# Substitutions in a minibinder against a bacterial anti-sigma factor antagonist

The target is a bacterial anti-sigma factor antagonist.

Target sequence: MEIKKTKDTGKLTIDIDGRLDTTTAPQLEKELGEQLNGVTELVFDLEKLEYISSAGLRVLLSAQKTMNKQGKMVVKNANEAVMEIFDVTGFVDILNIEGA

Starting minibinder sequence: SRERRRILARIIPDLFSEENREDIFELYSPETLLRVIRKLYLLLAQARGLSAEEAERSFDDFVKETGGNIEEMLSRIAALAKKVLQ

Predicted starting complex, target first:
Amino acid sequence: MEIKKTKDTGKLTIDIDGRLDTTTAPQLEKELGEQLNGVTELVFDLEKLEYISSAGLRVLLSAQKTMNKQGKMVVKNANEAVMEIFDVTGFVDILNIEGA
Amino acid sequence: SRERRRILARIIPDLFSEENREDIFELYSPETLLRVIRKLYLLLAQARGLSAEEAERSFDDFVKETGGNIEEMLSRIAALAKKVLQ
């Protein structure tokens, strides 16, 4: 899994390449814990995300919980398989999802 | 499909487990939770071989049996999801 971070004036963009699962989710969680201070716009670009597990979904929920307090969060470019996970779990009602 | 069954059996029990319940209730409205519960139940029932019509009737019984209690429904959904892999 590769995480690319782009930060500019209160906006943080996270590109996730590969798999977000039990072995990789802690890496993302750590990065968010270090980077979200002062962030008012958080973007997850999932164009290269191949797979997400419950551990990955929990990281997204925790990020949304934080961003409800301090700004906005957008998730975009999820592929069809990841979108099915979002639909079944109700994430389509919880997250602001773009790129349809 | 096989992938949908794996999503339901692996992700759903963990995500909606008792450990995550506080975050789930914070982020999901009761209306959203009921919508998700119905969708999940119908998918799981059909994955076990029920027709769409049979799944709907089974859901009606499920709501009656739980008294519409969201926590009870989530617990039973998690248990049903685990059975889909068996």
């Amino acid at each position: 899994m590769e995480i690319k971070k782009t930060k500019d004036t209160g906006k943080l963009t996270i590109d996730i390449d590969g798999r977000l699962d039990t072995t990789t989710a802690p890496q993302l969680e750590k990065e968010l814990g270090e980077q979200l201070n002062g962030v008012t716009e958080l973007v997850f670009d999932l164009e290269k995300l191949e797979y997400i597990s419950s551990a990955g979904l929990r990281v997204l929920l925790s990020a949304q919980k934080t961003m409800n307090k301090q700004g906005k969060m957008v998730v975009k470019n999820a592929n069809e398989a990841v979108m099915e996970i979002f639909d079944v779990t109700g994430f389509v009602d919880i997250l602001n999802i773009e790129g349809a | 499909s096989r992938e949908r069954r794996r999503i339901l059996a692996r992700i759903i029990p963990d995500l909606f487990s008792e450990e995550n319940r506080e975050d789930i209730f914070e982020l999901y409205s009761p209306e959203t939770l009921l919508r998700v519960i119905r969708k999940l139940y119908l998918l799981l029932a059909q994955a076990r071989g029920l027709s769409a019509e049979e799944a709907e009737r089974s859901f009606d019984d499920f709501v009656k049996e739980t008294g519409g209690n969201i926590e009870e429904m989530l617990s039973r959904i998690a248990a049903l999801a685990k059975k889909v892999l068996q």

All structures and changes in binding described here are computational predictions, not measurements.

Trial 1. For the Leu15Lys+Ile24Tyr variant, predicted affinity falls sharply relative to the starting design. Leu15, on the binder's first helix, sits against target Leu57, Thr89 and Phe91, whereas lysine keeps only Thr89. Tyr24, on the second helix, makes fuller contact with target Leu61 than isoleucine does. A charge in a largely hydrophobic patch is the likelier problem, though the pair cannot be separated.

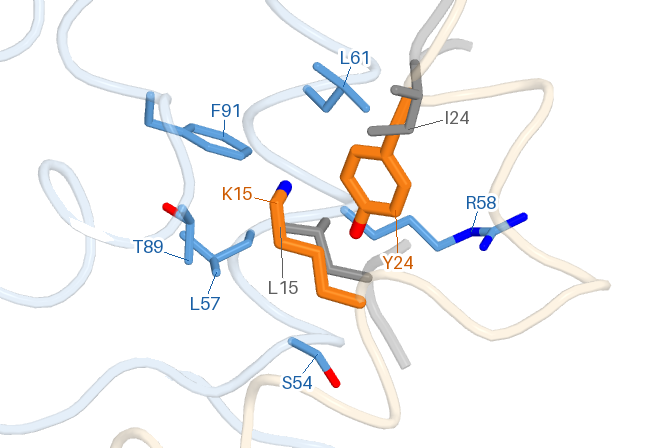
Leu15Lys+Ile24Tyr near target Leu57, Leu61, Thr89 and Phe91, with old side chains gray, new ones orange and target residues blue. In every panel, a dashed line is a polar contact in that particular model; the text counts only contacts that most of the models share.

Trial 2. What Leu15Ala+Phe16Lys does, basically, is cut predicted binding severely. Alanine loses the leucine's hold on target Leu57, Thr89 and Phe91, and the neighboring lysine gives up a glancing contact with Thr89. Both replacements of Leu15 shed nonpolar packing, which suggests that this patch needs filling.

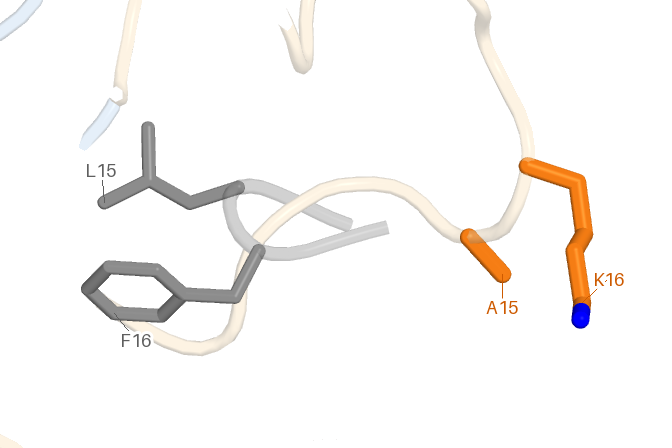
Leu15Ala+Phe16Lys, with the old binder overlaid on the new pose and no target residue near enough to draw.

Trial 3. The modelled effect of Tyr28Val+Leu40Phe on target engagement is a large reduction. From a binder loop, Tyr28 hydrogen-bonds to the backbone of target Thr89 and lies against Gly90 and Ile94; valine reaches only Ile94. On the third helix, Phe40 loses the leucine's contact with target Val88. Either loss could matter.

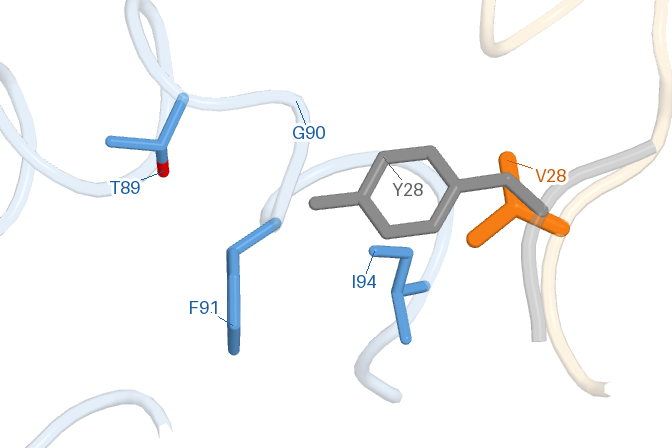
Tyr28Val beside target Thr89, Gly90, Phe91 and Ile94.

Trial 4. With Arg4Asn+Leu8Phe, predicted affinity stays about level, so the starting design remains the running best. On the first helix, Asn4 gives up the arginine's salt bridge to target Glu84, while Phe8 extends the packing from target Val88 onto Glu84 and Ile85. The ring may compensate for the missing charge pair.

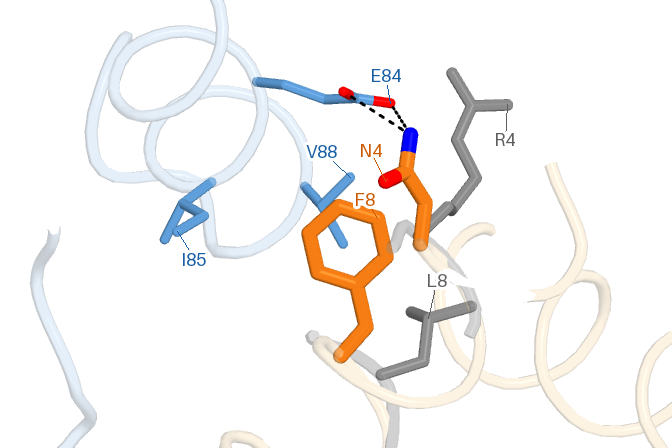
Arg4Asn+Leu8Phe beside target Glu84, Ile85 and Val88.

Trial 5. What Asn20Glu+Val36Phe does is greatly reduce predicted binding. In the running best, Asn20 on the second helix rests against target Arg58, and Val36 on the third against target Thr89. The variant cannot be placed reliably on the target, so crowding by the larger ring is only a guess.

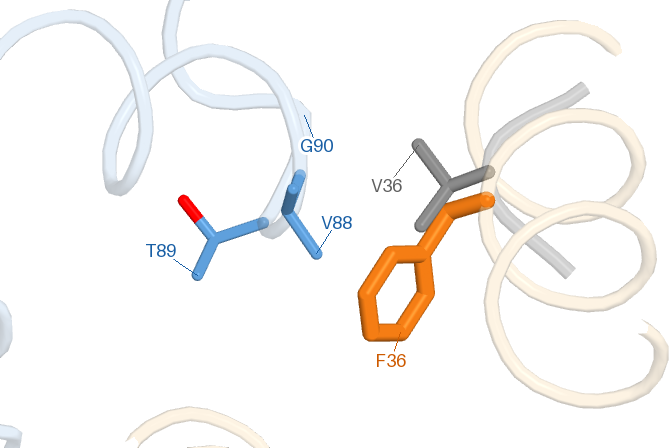
Val36Phe with target Val88, Thr89 and Gly90.

Trial 6. Computed engagement with Asp23Pro+Leu40Phe is comparable to the running best. Proline removes a salt bridge from the second helix to target Lys65, and Phe40 again finds no stable contact, while binder Ile12 picks up target Thr89. Since Leu40Phe is tolerated here, Tyr28Val becomes the stronger suspect in trial 3.

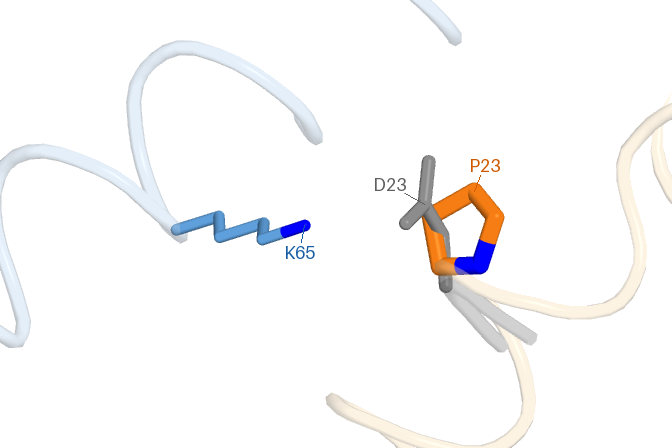
Asp23Pro beside target Lys65.

Trial 7. For Ile7Val+Ile11Leu, expected affinity is essentially unchanged. Leu11 covers the same target residues as isoleucine: Ser53, Ser54, Leu57 and Ile85. A turn earlier on the first helix, the shorter Val7 leaves target Ile85 and only grazes Tyr51, apparently at little cost.

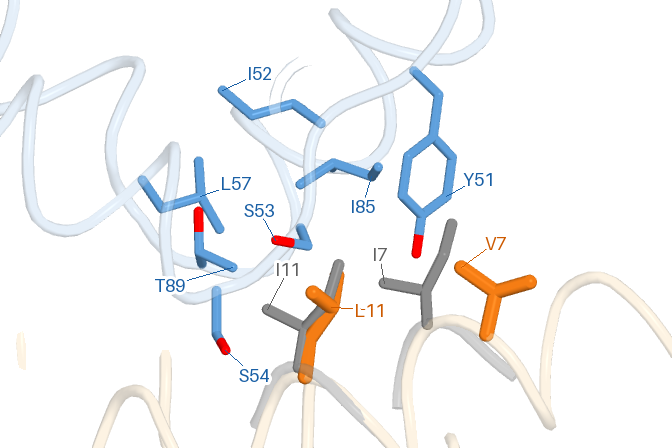
Ile7Val+Ile11Leu among target Tyr51, Ser53, Ser54, Leu57 and Ile85.

Trial 8. Phe16Tyr+Leu27Ala weakens predicted binding. Tyr16 gains a hydrogen bond to the backbone of target Thr89. On the second helix, however, Leu27 spans target Leu61 and Lys65, and alanine retains only Leu61. The lost packing may outweigh the new bond.

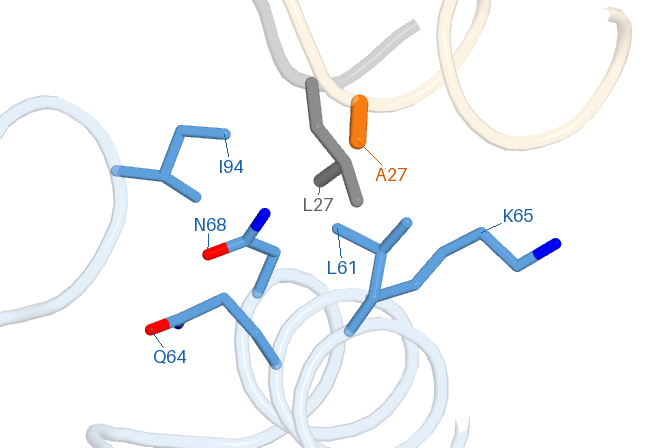
Leu27Ala facing target Leu61, Gln64 and Lys65.

Trial 9. The predicted effect of Glu26Gln+Thr32Tyr is reduced engagement. On the second helix, the salt bridge from Glu26 to target Lys65 becomes a hydrogen bond. On the third, Tyr32 only brushes target Asp93, where threonine sits closely, and binder Arg35 loses its salt bridge to that aspartate. New hydrogen bonds elsewhere seem not to replace these charge pairs.

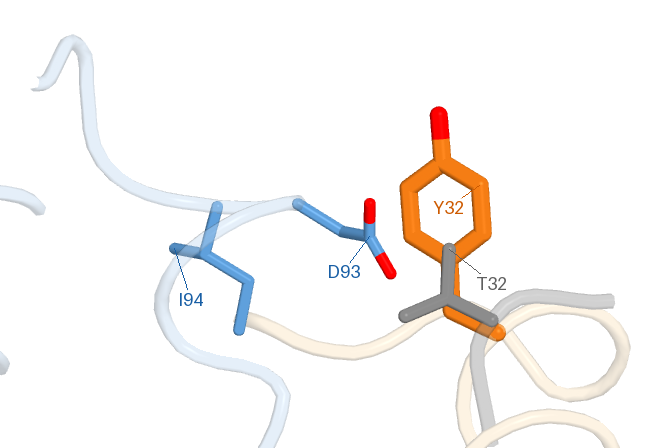
Thr32Tyr near target Asp93 and Ile94.

Trial 10. For the Ser17Ala+Ala78Val variant, predicted affinity rises, and it becomes the running best. Neither position 17, in a loop, nor 78, on the fifth helix, makes lasting contact with the target before or after. Some packing elsewhere even disappears, including that of binder Leu40 against target Val88. The contacts do not explain the gain; an effect on the binder's own fold is possible.

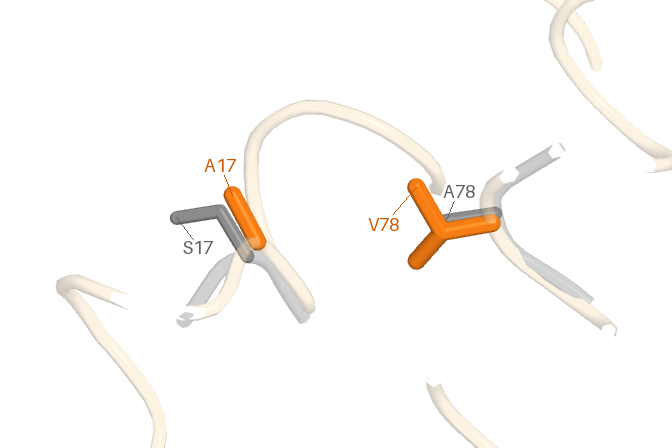
Ser17Ala+Ala78Val, with no target residue close enough to show.

Trial 11. What Arg4Met+Leu8Lys does, basically, is leave predicted binding as it was. Met4 exchanges the salt bridge to target Glu84 for packing against Ala81 and Glu84. Lys8, replacing a leucine that has no steady contact in this background, pairs with that glutamate and leans on target Val88. The charge pair has effectively moved along the helix, and neither substitution is kept.

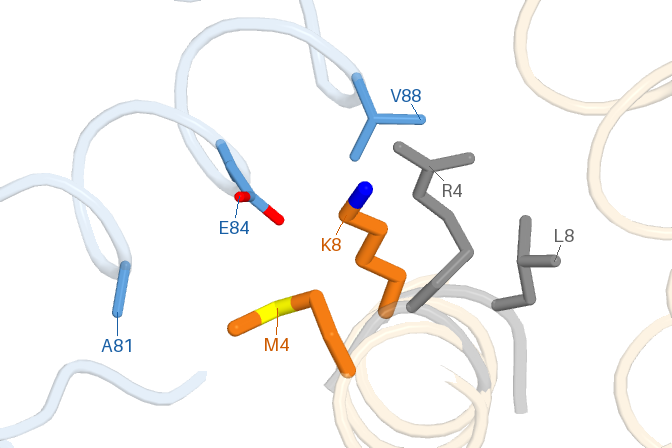
Arg4Met+Leu8Lys beside target Ala81, Glu84 and Val88.

Trial 12. Modelled engagement with Glu3Gln+Ile7Trp is similar to the running best. Gln3 loses only marginal contacts. Ile7 here lies against target Glu84, Ile85 and Val88; tryptophan keeps Ile85, shifts to Tyr51, Ile52 and Ala81, and hydrogen-bonds to the Ile52 backbone. This looks like an even exchange of surfaces.

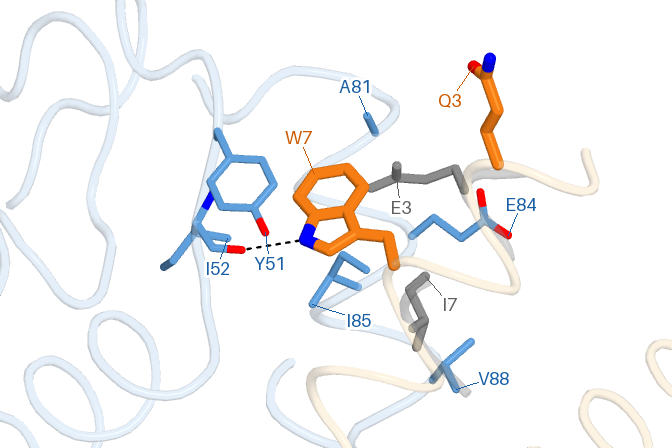
Glu3Gln+Ile7Trp near target Tyr51, Ile52, Ala81 and Ile85.

Trial 13. With Asp14Asn+Phe16Asp, predicted affinity drops steeply. On the first helix, Asn14 still touches target Ser54 but lacks the aspartate's hydrogen bond, and Asp16 loses the ring's faint contact with target Thr89. Between them, binder Leu15 comes off target Leu57 and Thr89. Phe16 may help position this segment, which would fit the poor result with lysine there too, although neither trial isolates it.

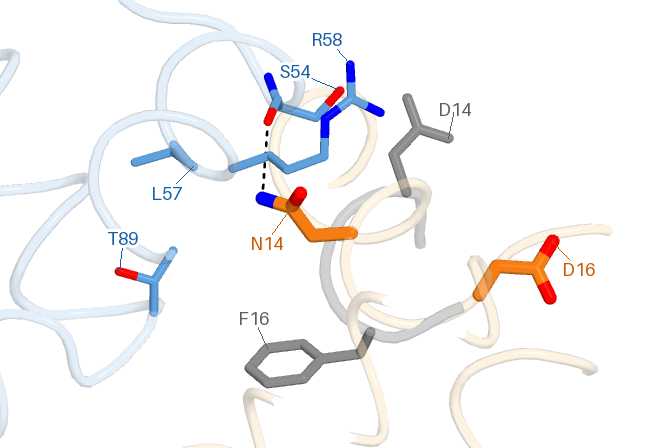
Asp14Asn+Phe16Asp near target Ser54, Leu57, Arg58 and Thr89.

Trial 14. What Glu26Ser+Tyr28Arg does is strongly reduce computed binding. Serine forfeits the salt bridge and most of the contact with target Lys65. Arg28 hydrogen-bonds to the backbone of target Asp93 and Ile94 and still packs against Ile94, but abandons Thr89 and Gly90. The new bonds appear to be poor compensation for the combined losses.

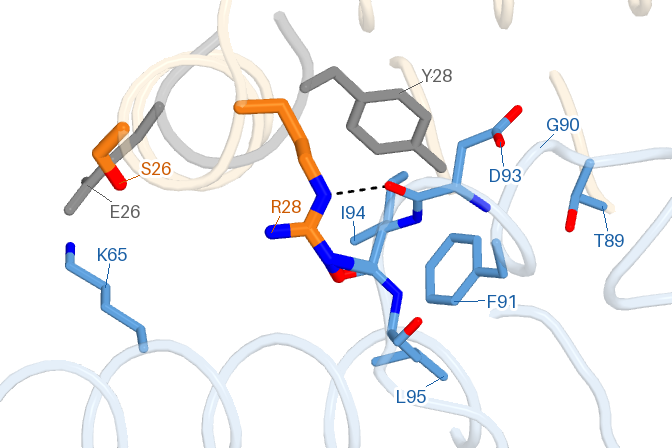
Glu26Ser+Tyr28Arg with target Lys65, Thr89, Gly90, Asp93 and Ile94.

Trial 15. The effect of Arg4His+Tyr28Trp is lower predicted engagement. His4 touches target Glu84 without the arginine's salt bridge. Trp28 adds packing against target Leu61 and Phe91, and its backbone hydrogen bond goes to Gly90 instead of Thr89. The tyrosine's geometry may count for more than extra surface, though His4 could share the blame.

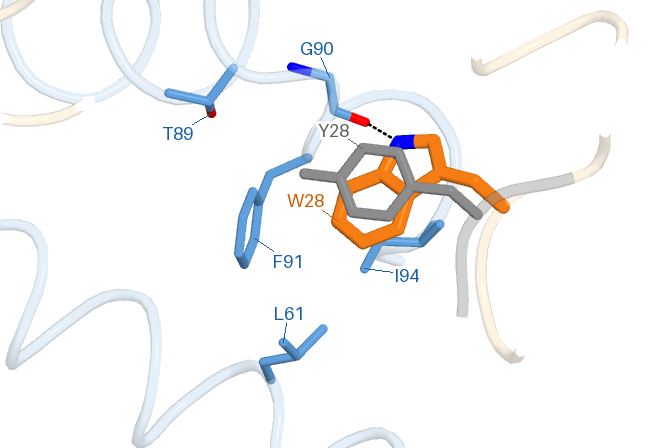
Tyr28Trp among target Leu61, Thr89, Gly90, Phe91 and Ile94.

Trial 16. For Ile7Met+Leu27Met, expected affinity holds roughly level. Met7 keeps target Ile85 and trades Glu84 and Val88 for Tyr51. Met27 preserves the contacts with target Leu61 and Lys65 and adds Gln64. Set beside the alanine in trial 8, this suggests that position 27 needs enough length to reach across these residues.

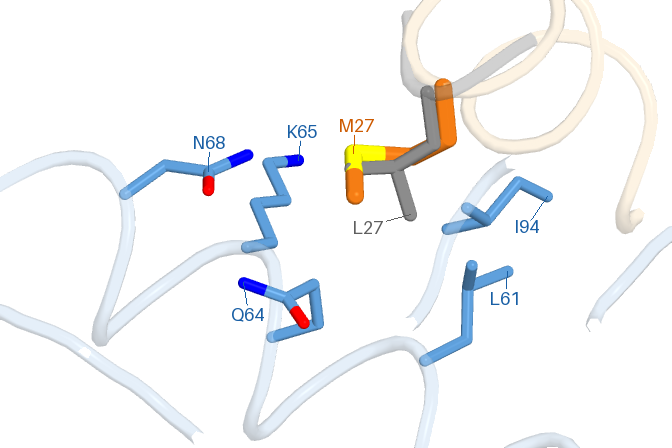
Leu27Met facing target Leu61, Gln64 and Lys65.

Trial 17. What Arg4Met+Leu40Asn does is boost predicted binding, and both substitutions join the running best. Met4 gives up the salt bridge and lies against target Glu84 and Val88. Where Leu40 only skims Val88, asparagine hydrogen-bonds to its backbone, and binder Ile12 and Lys39 also close in on that valine. Arg4Met brings no net gain in trial 11, which points toward Asn40, but its different partner there leaves the credit uncertain.

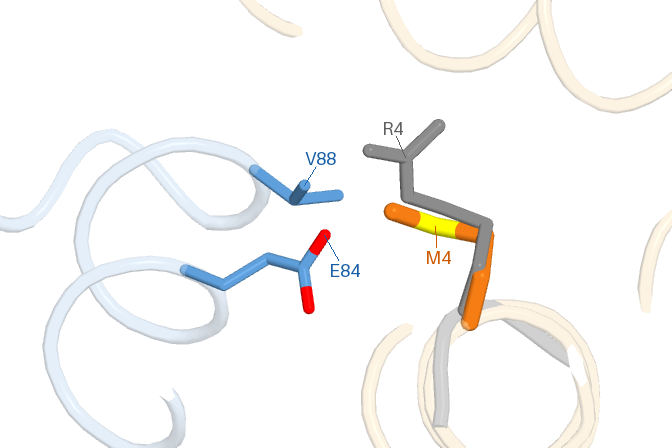
Arg4Met beside target Glu84 and Val88.

Trial 18. With Phe25Lys+Tyr28Phe, modelled engagement is reduced relative to the running best. Phe28 lies against target Gly90, Phe91 and Ile94 but has no hydroxyl to offer the Thr89 backbone, and binder Ile12 loses target Val88 and Thr89. The missing hydrogen bond is a plausible cause, since every replacement of Tyr28 loses it. Position 25, on the second helix, has no stable target contact either way, though lysine could disturb the fold.

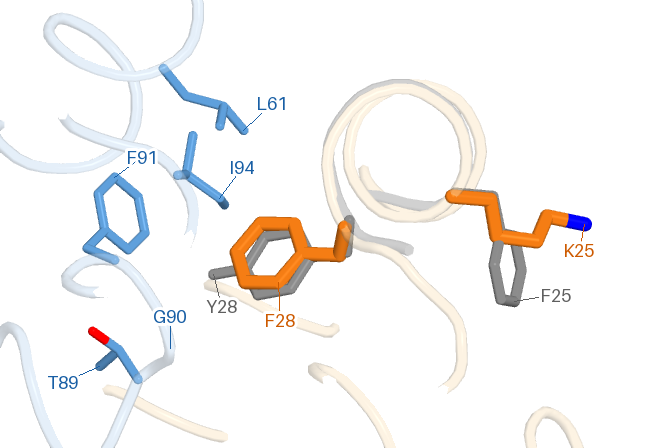
Phe25Lys+Tyr28Phe with target Thr89, Gly90, Phe91 and Ile94.

The best design overall comes from trial 17 and carries Arg4Met+Ser17Ala+Leu40Asn+Ala78Val. Its predicted binding is far better than the starting design's, and its interface is modelled with confidence.

Final sequence: SREMRRILARIIPDLFAEENREDIFELYSPETLLRVIRKNYLLLAQARGLSAEEAERSFDDFVKETGGNIEEMLSRIVALAKKVLQ

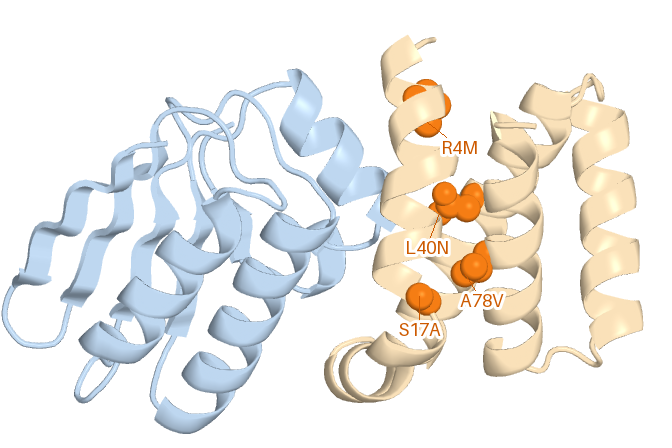
The whole final complex, with the target pale blue, the binder pale orange and side chains that differ from the start as orange spheres.

Against this target, the predictions favor nonpolar packing supported by well-placed hydrogen bonds. On the binder, that means leucine at 15 against target Leu57 and Thr89, a long hydrophobic side chain at 27 across target Leu61 and Lys65, and tyrosine at 28 bonded to the backbone of target Thr89. They also favor surrounding target Val88, with binder Met4 packing against it and Asn40 bonding to its backbone. Away from the interface, binder Ala17 and Val78 help as a pair.

The favored polar contacts link binder Asp14 to target Ser54, binder Glu26 to target Lys65, and binder Arg35 to target Asp93. The salt bridges from binder positions 4 and 23 look dispensable, and position 7 accepts hydrophobic side chains of quite different sizes. With the caution that all substitutions come in pairs, the predictions disfavor charge at binder positions 15 and 16, alanine at 15 or 27, aromatic bulk at 32 or 36, and every tested replacement of Tyr28.